An antibody Fv against a bacterial AMMECR1 domain-containing protein

The starting design is an antibody Fv, with each chain numbered sequentially, modelled on a bacterial AMMECR1 domain-containing protein. All structures and outcomes here are computed, not measured, and real binding may differ.

Target: MLAPAEPFPVSSEEDALARLRPGVDGLILSYGRRRATFLPQVWESLADPRQFLAQLKLKAGLAADFWHPELTLARYGARKWKETSTTR

Starting design: VH: QVQLQQPGAELVKPGTSMKLSCKASGYTFTEYNMHWVKQRPGQGLEWIGMIDPEFGVTKYNENFKSKATLTVDKSSSTAYMQFSSLTSEDSAVYYCVRNELEDGRLAFYFAYWGQGTTLTVSS VL: DIVLTQSPASLAVSLGQRATISCRASESVYSFDTDGLHWYQQKPGQPPKLLIFRASTRQSGIPVRFSGSGSRTDFTLTINPVEADDVATYYCHQTEQNPSTFGSGTKLEIK

This is the structural model for those sequences.
């Protein structure tokens, strides 16, 4: 089971690309009613963050180079540790 | 029918915190971003920020990042804007606004506006 | 930030005549085959009301005497013919870049 997604607020596509963690992040993309999700294992096939995001856009029915300020991202990983906090 | 219900007026003292509400109905609350807009008397409109209600993702106008916090309550379909430490400069009408997007088109526009809350910050 | 410059700041027009309101953006608001530039009407005590979205598409229920034109940086709202109900302030708005921004407004009056 996946951990709950958390907000991933980004200021631009370039900010998203710089902050994504290949091999770690699952990603949910939302734009209006269009939504798509990649699980973390997709990085094995799409290791380049730009391609990962481009393919996620295509899965949502958007152009591969699409970007807009209304587009929002959320991220999660397959649970290996629950958001670490240390004080349980 | 899409409706965004806001209290009509709020009177508060300087230095306090205040949370404005916007109750949405007539659509699926989590499918659309909610925006907030400020208008001071006789002045234009300023975009404050937005929130994606499904995942709580926020984006703010830099001028408002230290003043406002946007949240939602999904169970009641209500968006909130909380002010920190009000001053007279915060006296204004505040609108919540739902965006709209046609299928396949790429520019959002502000189709549905609340009636606005007139906030007065006065001693 | 994209600055939207509206002109004129106020406009007095006779009933039945044409009103023309200009909005100029400091940078292009065009991408992906569309302009993120919209027009609103606001009457005192009311929220803004959407008239035109994406430069030239009329919102449902808006009379055909309202029309929008232009692209990229130069946009025009035309009201023809002007009616008494059109007394209001008109704003342009861009949603191409955050922060989204509004023009300073144009107040329309009847001569």
């Amino acid at each position: 089971m996946l951990a709950p997604a958390e907000p991933f607020p980004v200021s631009s596509e370039e900010d998203a690309l710089a902050r994504l963690r290949p091999g770690v992040d699952g990603l949910i993309l939302s734009y209006g009613r269009r939504r798509a999700t990649f699980l973390p294992q997709v990085w094995e096939s799409l290791a380049d963050p730009r391609q990962f995001l481009a393919q996620l856009k295509l899965k949502a029915g958007l152009a591969a180079d699409f970007w807009h300020p209304e587009l929002t991202l959320a991220r999660y990983g397959a649970r290996k540790w629950k958001e670490t906090s240390t004080t349980r | 029918q899409v409706q965004l219900q806001q209290p009509g007026a709020e009177l508060v003292k300087p230095g306090t915190s205040m949370k404005l509400s916007c109750k949405a109905s007539g659509y699926t609350f989590t499918e659309y971003n909610m925006h907030w807009v400020k208008q001071r008397p006789g002045q234009g409109l300023e975009w404050i920020g937005m929130i994606d209600p499904e995942f709580g993702v926020t984006k703010y106008n830099e001028n408002f990042k230290s003043k406002a916090t946007l949240t939602v309550d999904k169970s009641s379909s209500t968006a909130y804007m909380q002010f920190s430490s009000l001053t007279s400069e915060d006296s204004a009408v505040y609108y919540c606004v739902r965006n709209e997007l046609e299928d396949g088109r790429l520019a959002f526009y502000f189709a549905y506006w609340g009636q606005g809350t007139t906030l007065t910050v006065s001693s | 930030d994209i600055v939207l410059t509206q002109s004129p700041a106020s406009l007095a027009v006779s009933l039945g005549q044409r009103a023309t309101i200009s909005c100029r953006a400091s940078e292009s608001v065009y991408s992906f085959d569309t302009d993120g530039l919209h027009w609103y009407q606001q009457k005192p005590g009311q929220p803004p009301k959407l008239l035109i979205f994406r430069a030239s598409t009329r919102q449902s229920g808006i009379p055909v005497r309202f029309s929008g034109s232009g692209s990229r940086t130069d946009f025009t709202l035309t009201i023809n013919p002007v009616e008494a109900d059109d007394v209001a302030t008109y704003y342009c708005h861009q949603t191409e870049q955050n922060p989204s921004t509004f023009g300073s407004g144009t107040k329309l009056e009847i001569k």

VH makes most of the contacts. VH Asn33, His35 and Asn99 hydrogen-bond to target Glu70, while VH Glu31 and Tyr32 meet target Arg33. CDR-H2 covers target Pro7, Pro9 and neighbouring strands, and CDR-H3 lies against target Tyr31. VL touches the target loop running from Asp65 to Pro69.

Candidate 1. VH Leu101Tyr + VH Arg105Tyr changes CDR-H3, where Leu101 packs against target Tyr31 and Arg105 has no steady contact. The binder bearing both is predicted to outperform the starting design and becomes the current lead. VH Tyr101 lies against target Gly32 and Arg33 and hydrogen-bonds to the Arg33 backbone, while VH Tyr105 finds no partner. A flat ring plausibly suits the backbone exposed at a glycine, though this pairing isolates neither mutation.

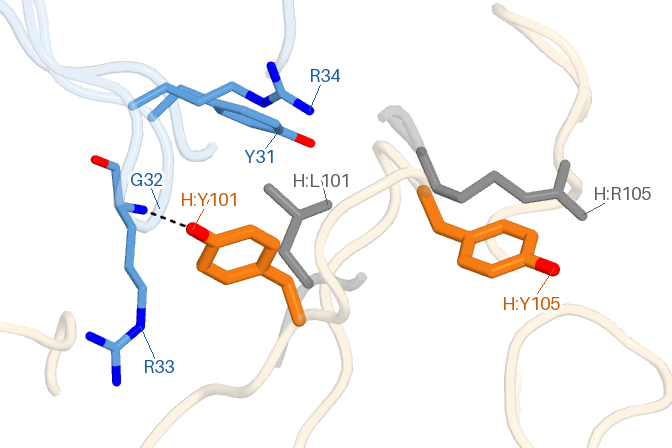
VH Leu101Tyr + VH Arg105Tyr near target Tyr31 to Arg34, with old side chains gray, new ones orange and target residues blue. Each close-up shows one of several predicted models, with close polar atoms joined by dashes; the text goes by what most predictions agree on, which may be fewer bonds.

Candidate 2. VH Tyr101Gln replaces the ring resting on target Gly32 and Arg33. The change is predicted to be strongly affinity-reducing. No reliable pose emerges, but a flexible amide probably cannot replace the ring's broad packing surface.

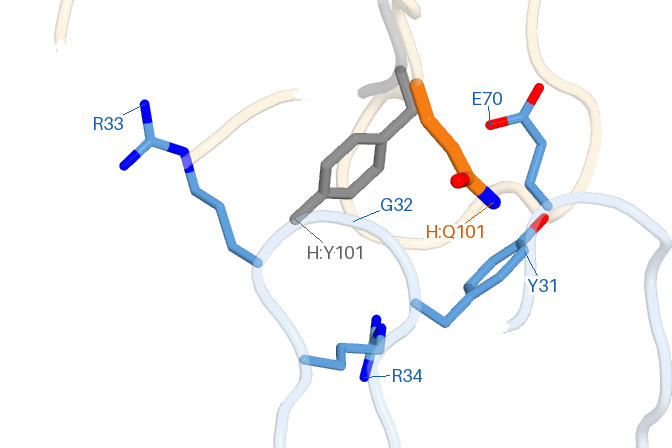
VH Tyr101Gln overlaid on its parent's pose, near target Gly32, Arg33 and Glu70.

Candidate 3. VH Asn99Thr + VH Phe108Met alters CDR-H3, where Asn99 hydrogen-bonds to target Glu70 and Phe108 contacts target Tyr31, Gly32, His68 and Glu70. The pair likely makes a much tighter binder and is carried forward. VH Thr99 keeps the hydrogen bond, and VH Met108 touches only His68 and Glu70. VH Tyr101 leaves target Arg33 to hydrogen-bond with Glu70, and VH Leu106 reaches target Arg34. A more pliable side chain at 108 may let the loop settle, but either mutation could be responsible.

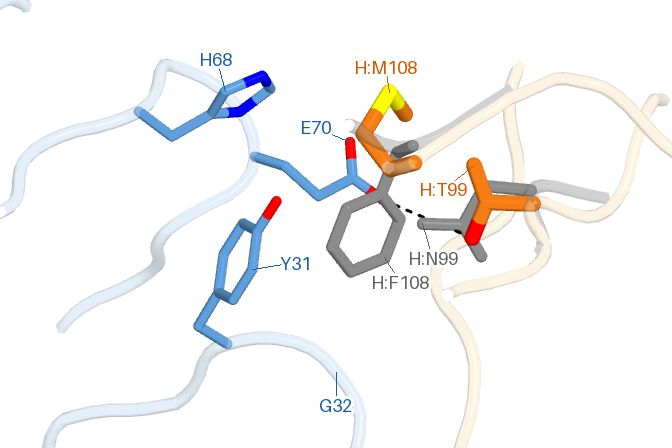
VH Asn99Thr + VH Phe108Met beside target Tyr31, Gly32, His68 and Glu70.

Candidate 4. VH Thr30Asn + VH Glu100Leu changes residues in CDR-H1 and CDR-H3 that only graze target Arg35 and Arg33, respectively. This binder is predicted to underperform the current lead badly. The model cannot place it with confidence. Such faint contacts do not explain the drop, although loop shape or the lost negative charge may matter.

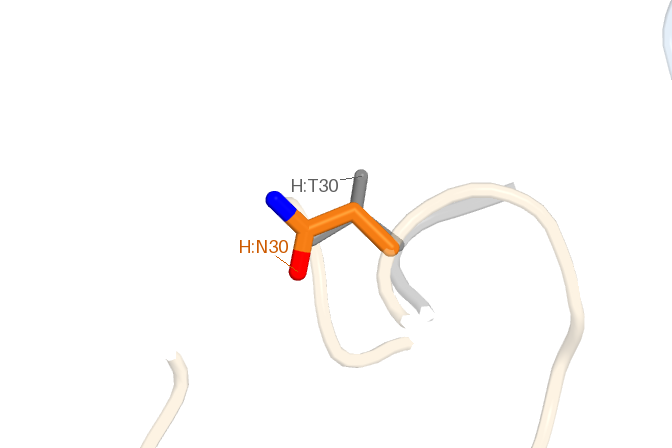
VH Thr30Asn overlaid on its parent's pose, with no target residue close enough to draw.

Candidate 5. VH Glu54Arg reverses the charge of a CDR-H2 residue that brushes target Arg35. The change is computed to be affinity-neutral and is not kept. VH Arg54 packs against Arg35, so the added contact may offset the repulsion between like charges.

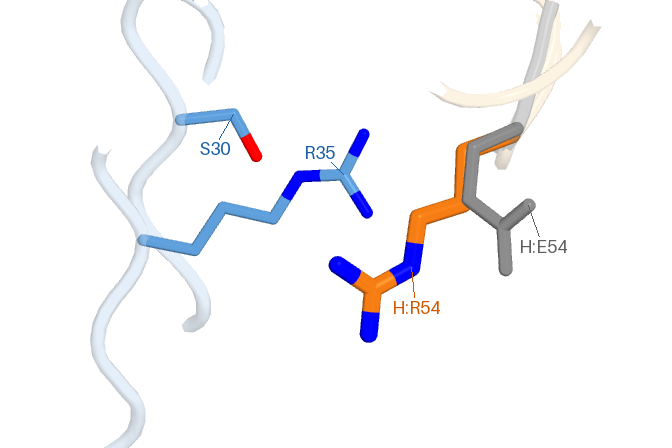
VH Glu54Arg beside target Ser30 and Arg35.

Candidate 6. VH Tyr101Arg replaces a ring that now contacts target Tyr31 and Gly32 and hydrogen-bonds to target Glu70. It likely makes a far looser binder. VH Arg101 sits close to target Arg33 and Arg34, and VH Leu106 loses target Arg34 and Leu62. Repulsion probably compounds the loss of the ring.

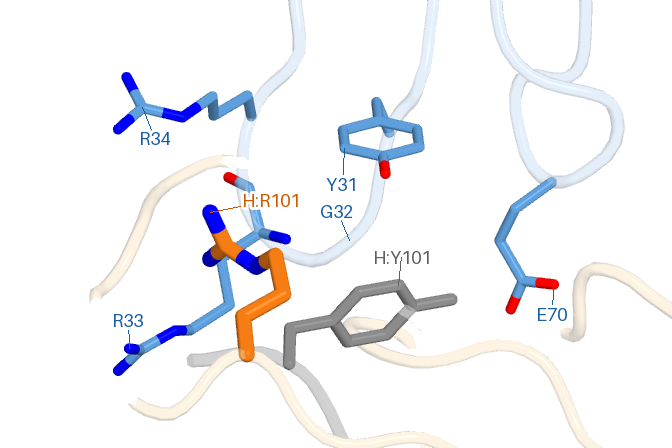
VH Tyr101Arg near target Tyr31 to Arg34 and Glu70.

Candidate 7. VH Tyr105Arg restores the original residue at a CDR-H3 position with no steady target contact. This binder is predicted to outperform the current lead and replaces it. VH Arg105 also has no partner, and although VH Glu54 now packs against target Arg35, the contacts give no clear explanation. The result suggests that VH Leu101Tyr supplied the gain in candidate 1.

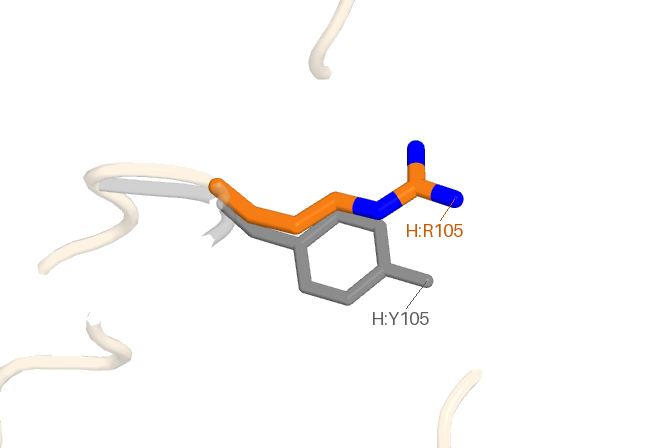
VH Tyr105Arg, with no target residue close enough to draw.

Candidate 8. VH Val57Asn + VL Glu96Leu changes a CDR-H2 valine seated on target Pro7, Pro9 and Thr72, and a CDR-L3 glutamate grazing target Pro69. The pair is predicted to reduce affinity sharply. VH Asn57 gains a hydrogen bond to the backbone of target Leu73 but loses Pro9, while VL Leu96 only skims target His68 and Pro69. A polar amide may suit the proline patch poorly, though the VL mutation could contribute.

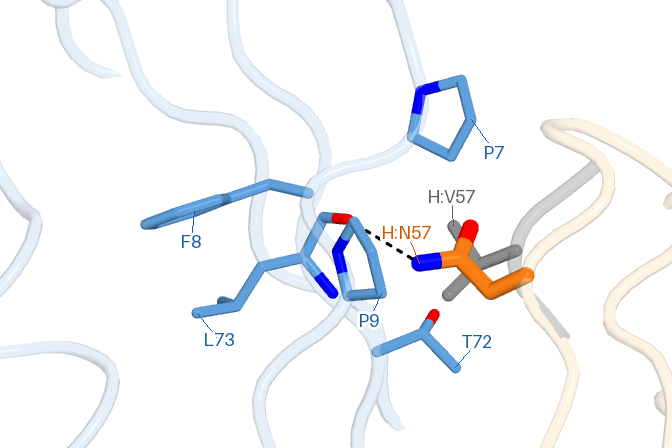
VH Val57Asn beside target Pro7, Pro9, Thr72 and Leu73.

Candidate 9. VH Tyr32Glu + VL Glu96Asp replaces a CDR-H1 ring lying against target Arg33 and shortens the acid near target Pro69. The result is likely a looser binder. VH Glu32 forms a salt bridge with Arg33, VL Asp96 remains peripheral, and VH Glu54 loses target Arg35. The salt bridge may not repay the lost aromatic packing, but the mutations are not separated.

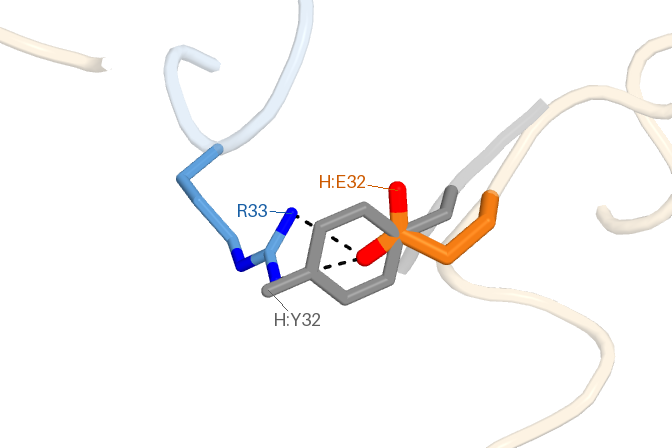
VH Tyr32Glu beside target Arg33.

Candidate 10. VH Glu31Asp shortens a CDR-H1 acid that rests against target Arg33. This binder is predicted to perform like the current lead, which stays. VH Asp31 keeps the contact and adds a salt bridge, perhaps worth little where water competes for both charges.

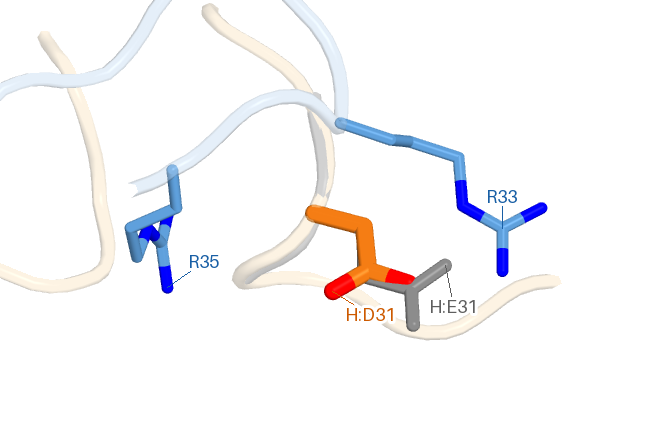
VH Glu31Asp near target Arg33 and Arg35.

Candidate 11. VH Asn33Tyr + VH Val57Phe enlarges the CDR-H1 asparagine bonded to the backbone of target Glu70 and the valine on target Pro7, Pro9 and Thr72. The pair is modelled as strongly affinity-reducing. No dependable pose is found, and either ring might crowd a site fitted to a smaller residue.

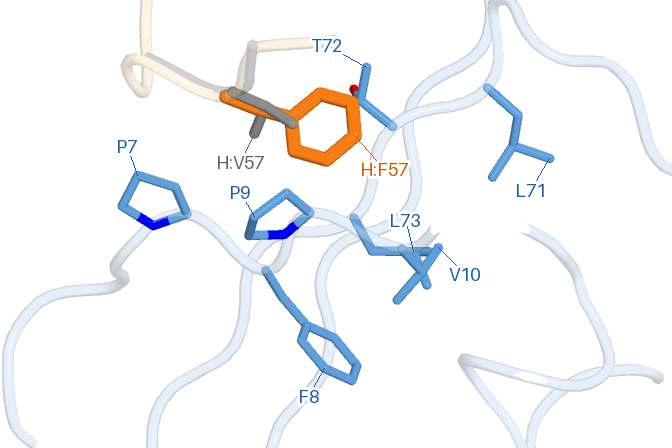
VH Val57Phe overlaid on its parent's pose, near target Pro7, Pro9 and Thr72.

Candidate 12. VH Ala107Ser + VL Thr95Asn changes a CDR-H3 alanine grazing target Tyr31 and a CDR-L3 threonine whose backbone hydrogen-bonds to target His68. The binder is likely neither tighter nor looser, and the pair is dropped. VH Ser107 stays marginal, while VL Asn95 keeps the backbone bond and adds one to target Glu70. VH Asn33 loses its packing on Glu70 as VH His35 and Met50 gain some, so the shifts may cancel.

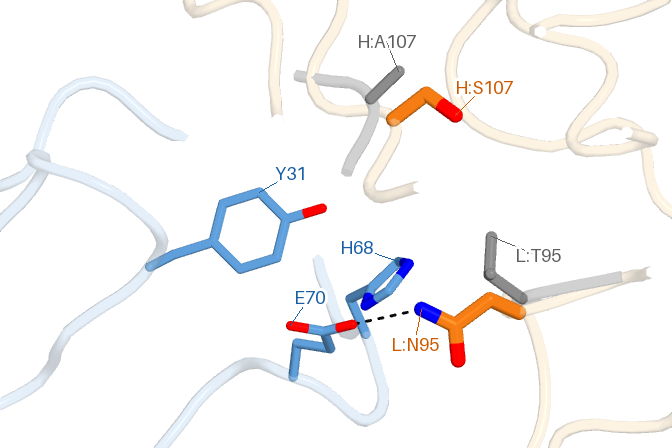
VH Ala107Ser + VL Thr95Asn near target Tyr31, His68 and Glu70.

Candidate 13. VH Val57Asn + VH Tyr101Asp replaces the valine on the target's proline patch and the ring on target Tyr31 and Gly32. This binder is predicted to fall far below the current lead. VH Asn57 again trades target Pro9 for the Leu73 backbone, and VH Asp101 forms a salt bridge with target Arg34, which VH Leu106 no longer contacts. The polar bonds apparently cannot make up for the lost packing.

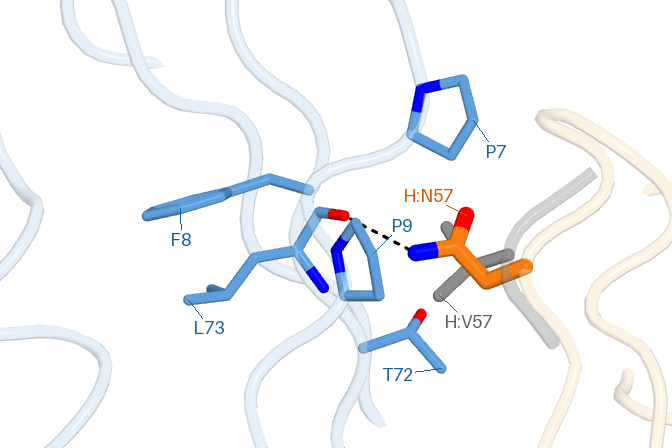
VH Val57Asn beside target Pro7, Pro9, Thr72 and Leu73.

Candidate 14. VH Tyr101Asp alone removes the ring from target Tyr31 and Gly32. The change is predicted to reduce affinity. VH Asp101 only brushes Tyr31 and makes no salt bridge, probably leaving the surface poorly covered. The drop is smaller than in candidate 13, suggesting that VH Val57Asn carries its own cost.

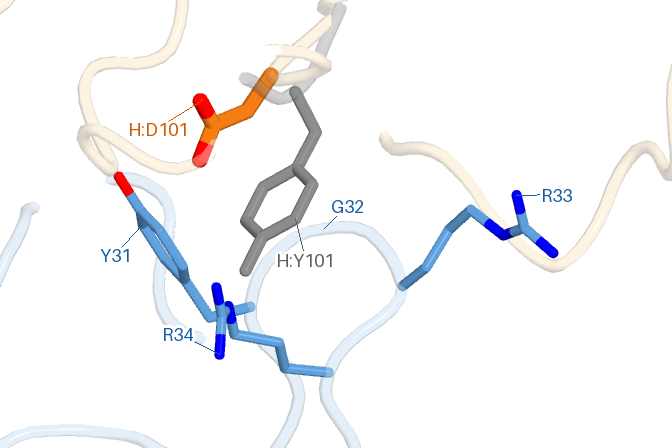
VH Tyr101Asp near target Tyr31 to Arg34.

Candidate 15. VH Asn33Arg + VH Tyr101Met changes the asparagine holding the backbone of target Glu70 and the ring on target Tyr31 and Gly32. The pair likely makes a much looser binder. Its pose is too uncertain to read. Arginine may be too long despite its complementary charge, and methionine lacks a flat face, so either could be at fault.

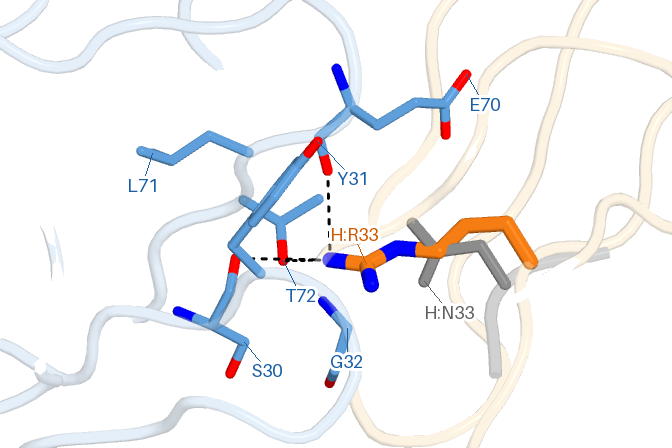
VH Asn33Arg overlaid on its parent's pose, near target Tyr31, Glu70 and Thr72.

Candidate 16. VH Thr99Val + VH Gly104Arg changes a CDR-H3 threonine that now only grazes target Glu70 and a glycine with no steady contact. This binder is predicted to match the current lead and is not adopted. VH Val99 packs against Glu70, and VH Arg104 finds no partner. The hydroxyl at 99 seems dispensable when a similar shape replaces it.

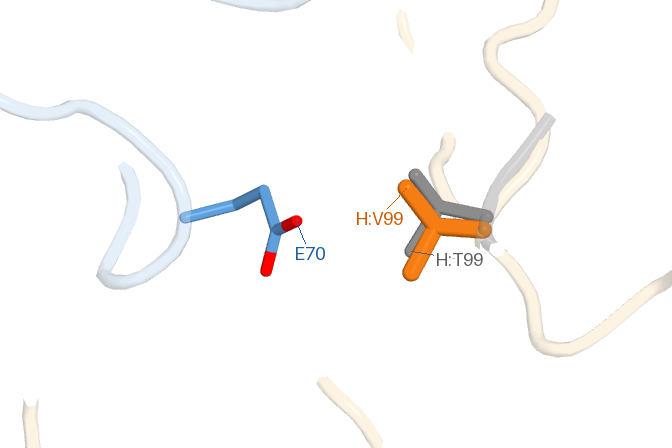
VH Thr99Val beside target Glu70.

The best design is candidate 7, carrying VH Asn99Thr + VH Leu101Tyr + VH Phe108Met. It is predicted to bind far better than the start, with a confidently modelled interface.

Final design: VH: QVQLQQPGAELVKPGTSMKLSCKASGYTFTEYNMHWVKQRPGQGLEWIGMIDPEFGVTKYNENFKSKATLTVDKSSSTAYMQFSSLTSEDSAVYYCVRTEYEDGRLAMYFAYWGQGTTLTVSS VL: DIVLTQSPASLAVSLGQRATISCRASESVYSFDTDGLHWYQQKPGQPPKLLIFRASTRQSGIPVRFSGSGSRTDFTLTINPVEADDVATYYCHQTEQNPSTFGSGTKLEIK

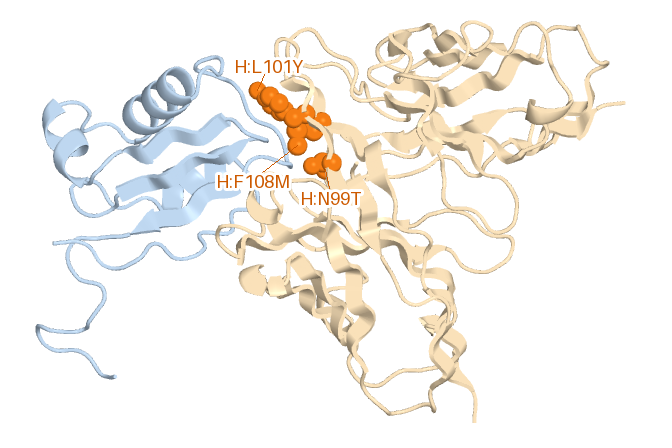
The final complex, with the target pale blue, the binder pale orange and side chains that differ from the start as orange spheres.

Against this target, the predictions favor close packing over added charge pairs. They favor tyrosine at VH 101 over target Tyr31 and Gly32, and compact, nonpolar valine at VH 57 on target Pro7, Pro9 and Thr72. Around target Glu70, they favor the hydrogen-bonding VH Asn33 and His35, with VH Met108 alongside a small branched residue at VH 99. Target Arg33 appears suited by a ring at VH 32 and either acid at VH 31, and arginine beats tyrosine at VH 105.

VH Asp52, Phe55, Lys59 and Leu106 and VL Phe32 and Asn98 also carry the modelled interface, but their alternatives are untested. The predictions argue against polar or charged replacements for VH Tyr101 and, less directly, against asparagine at VH 57, bulky residues at VH 33 or 57, and changing VH Thr30 and Glu100 together.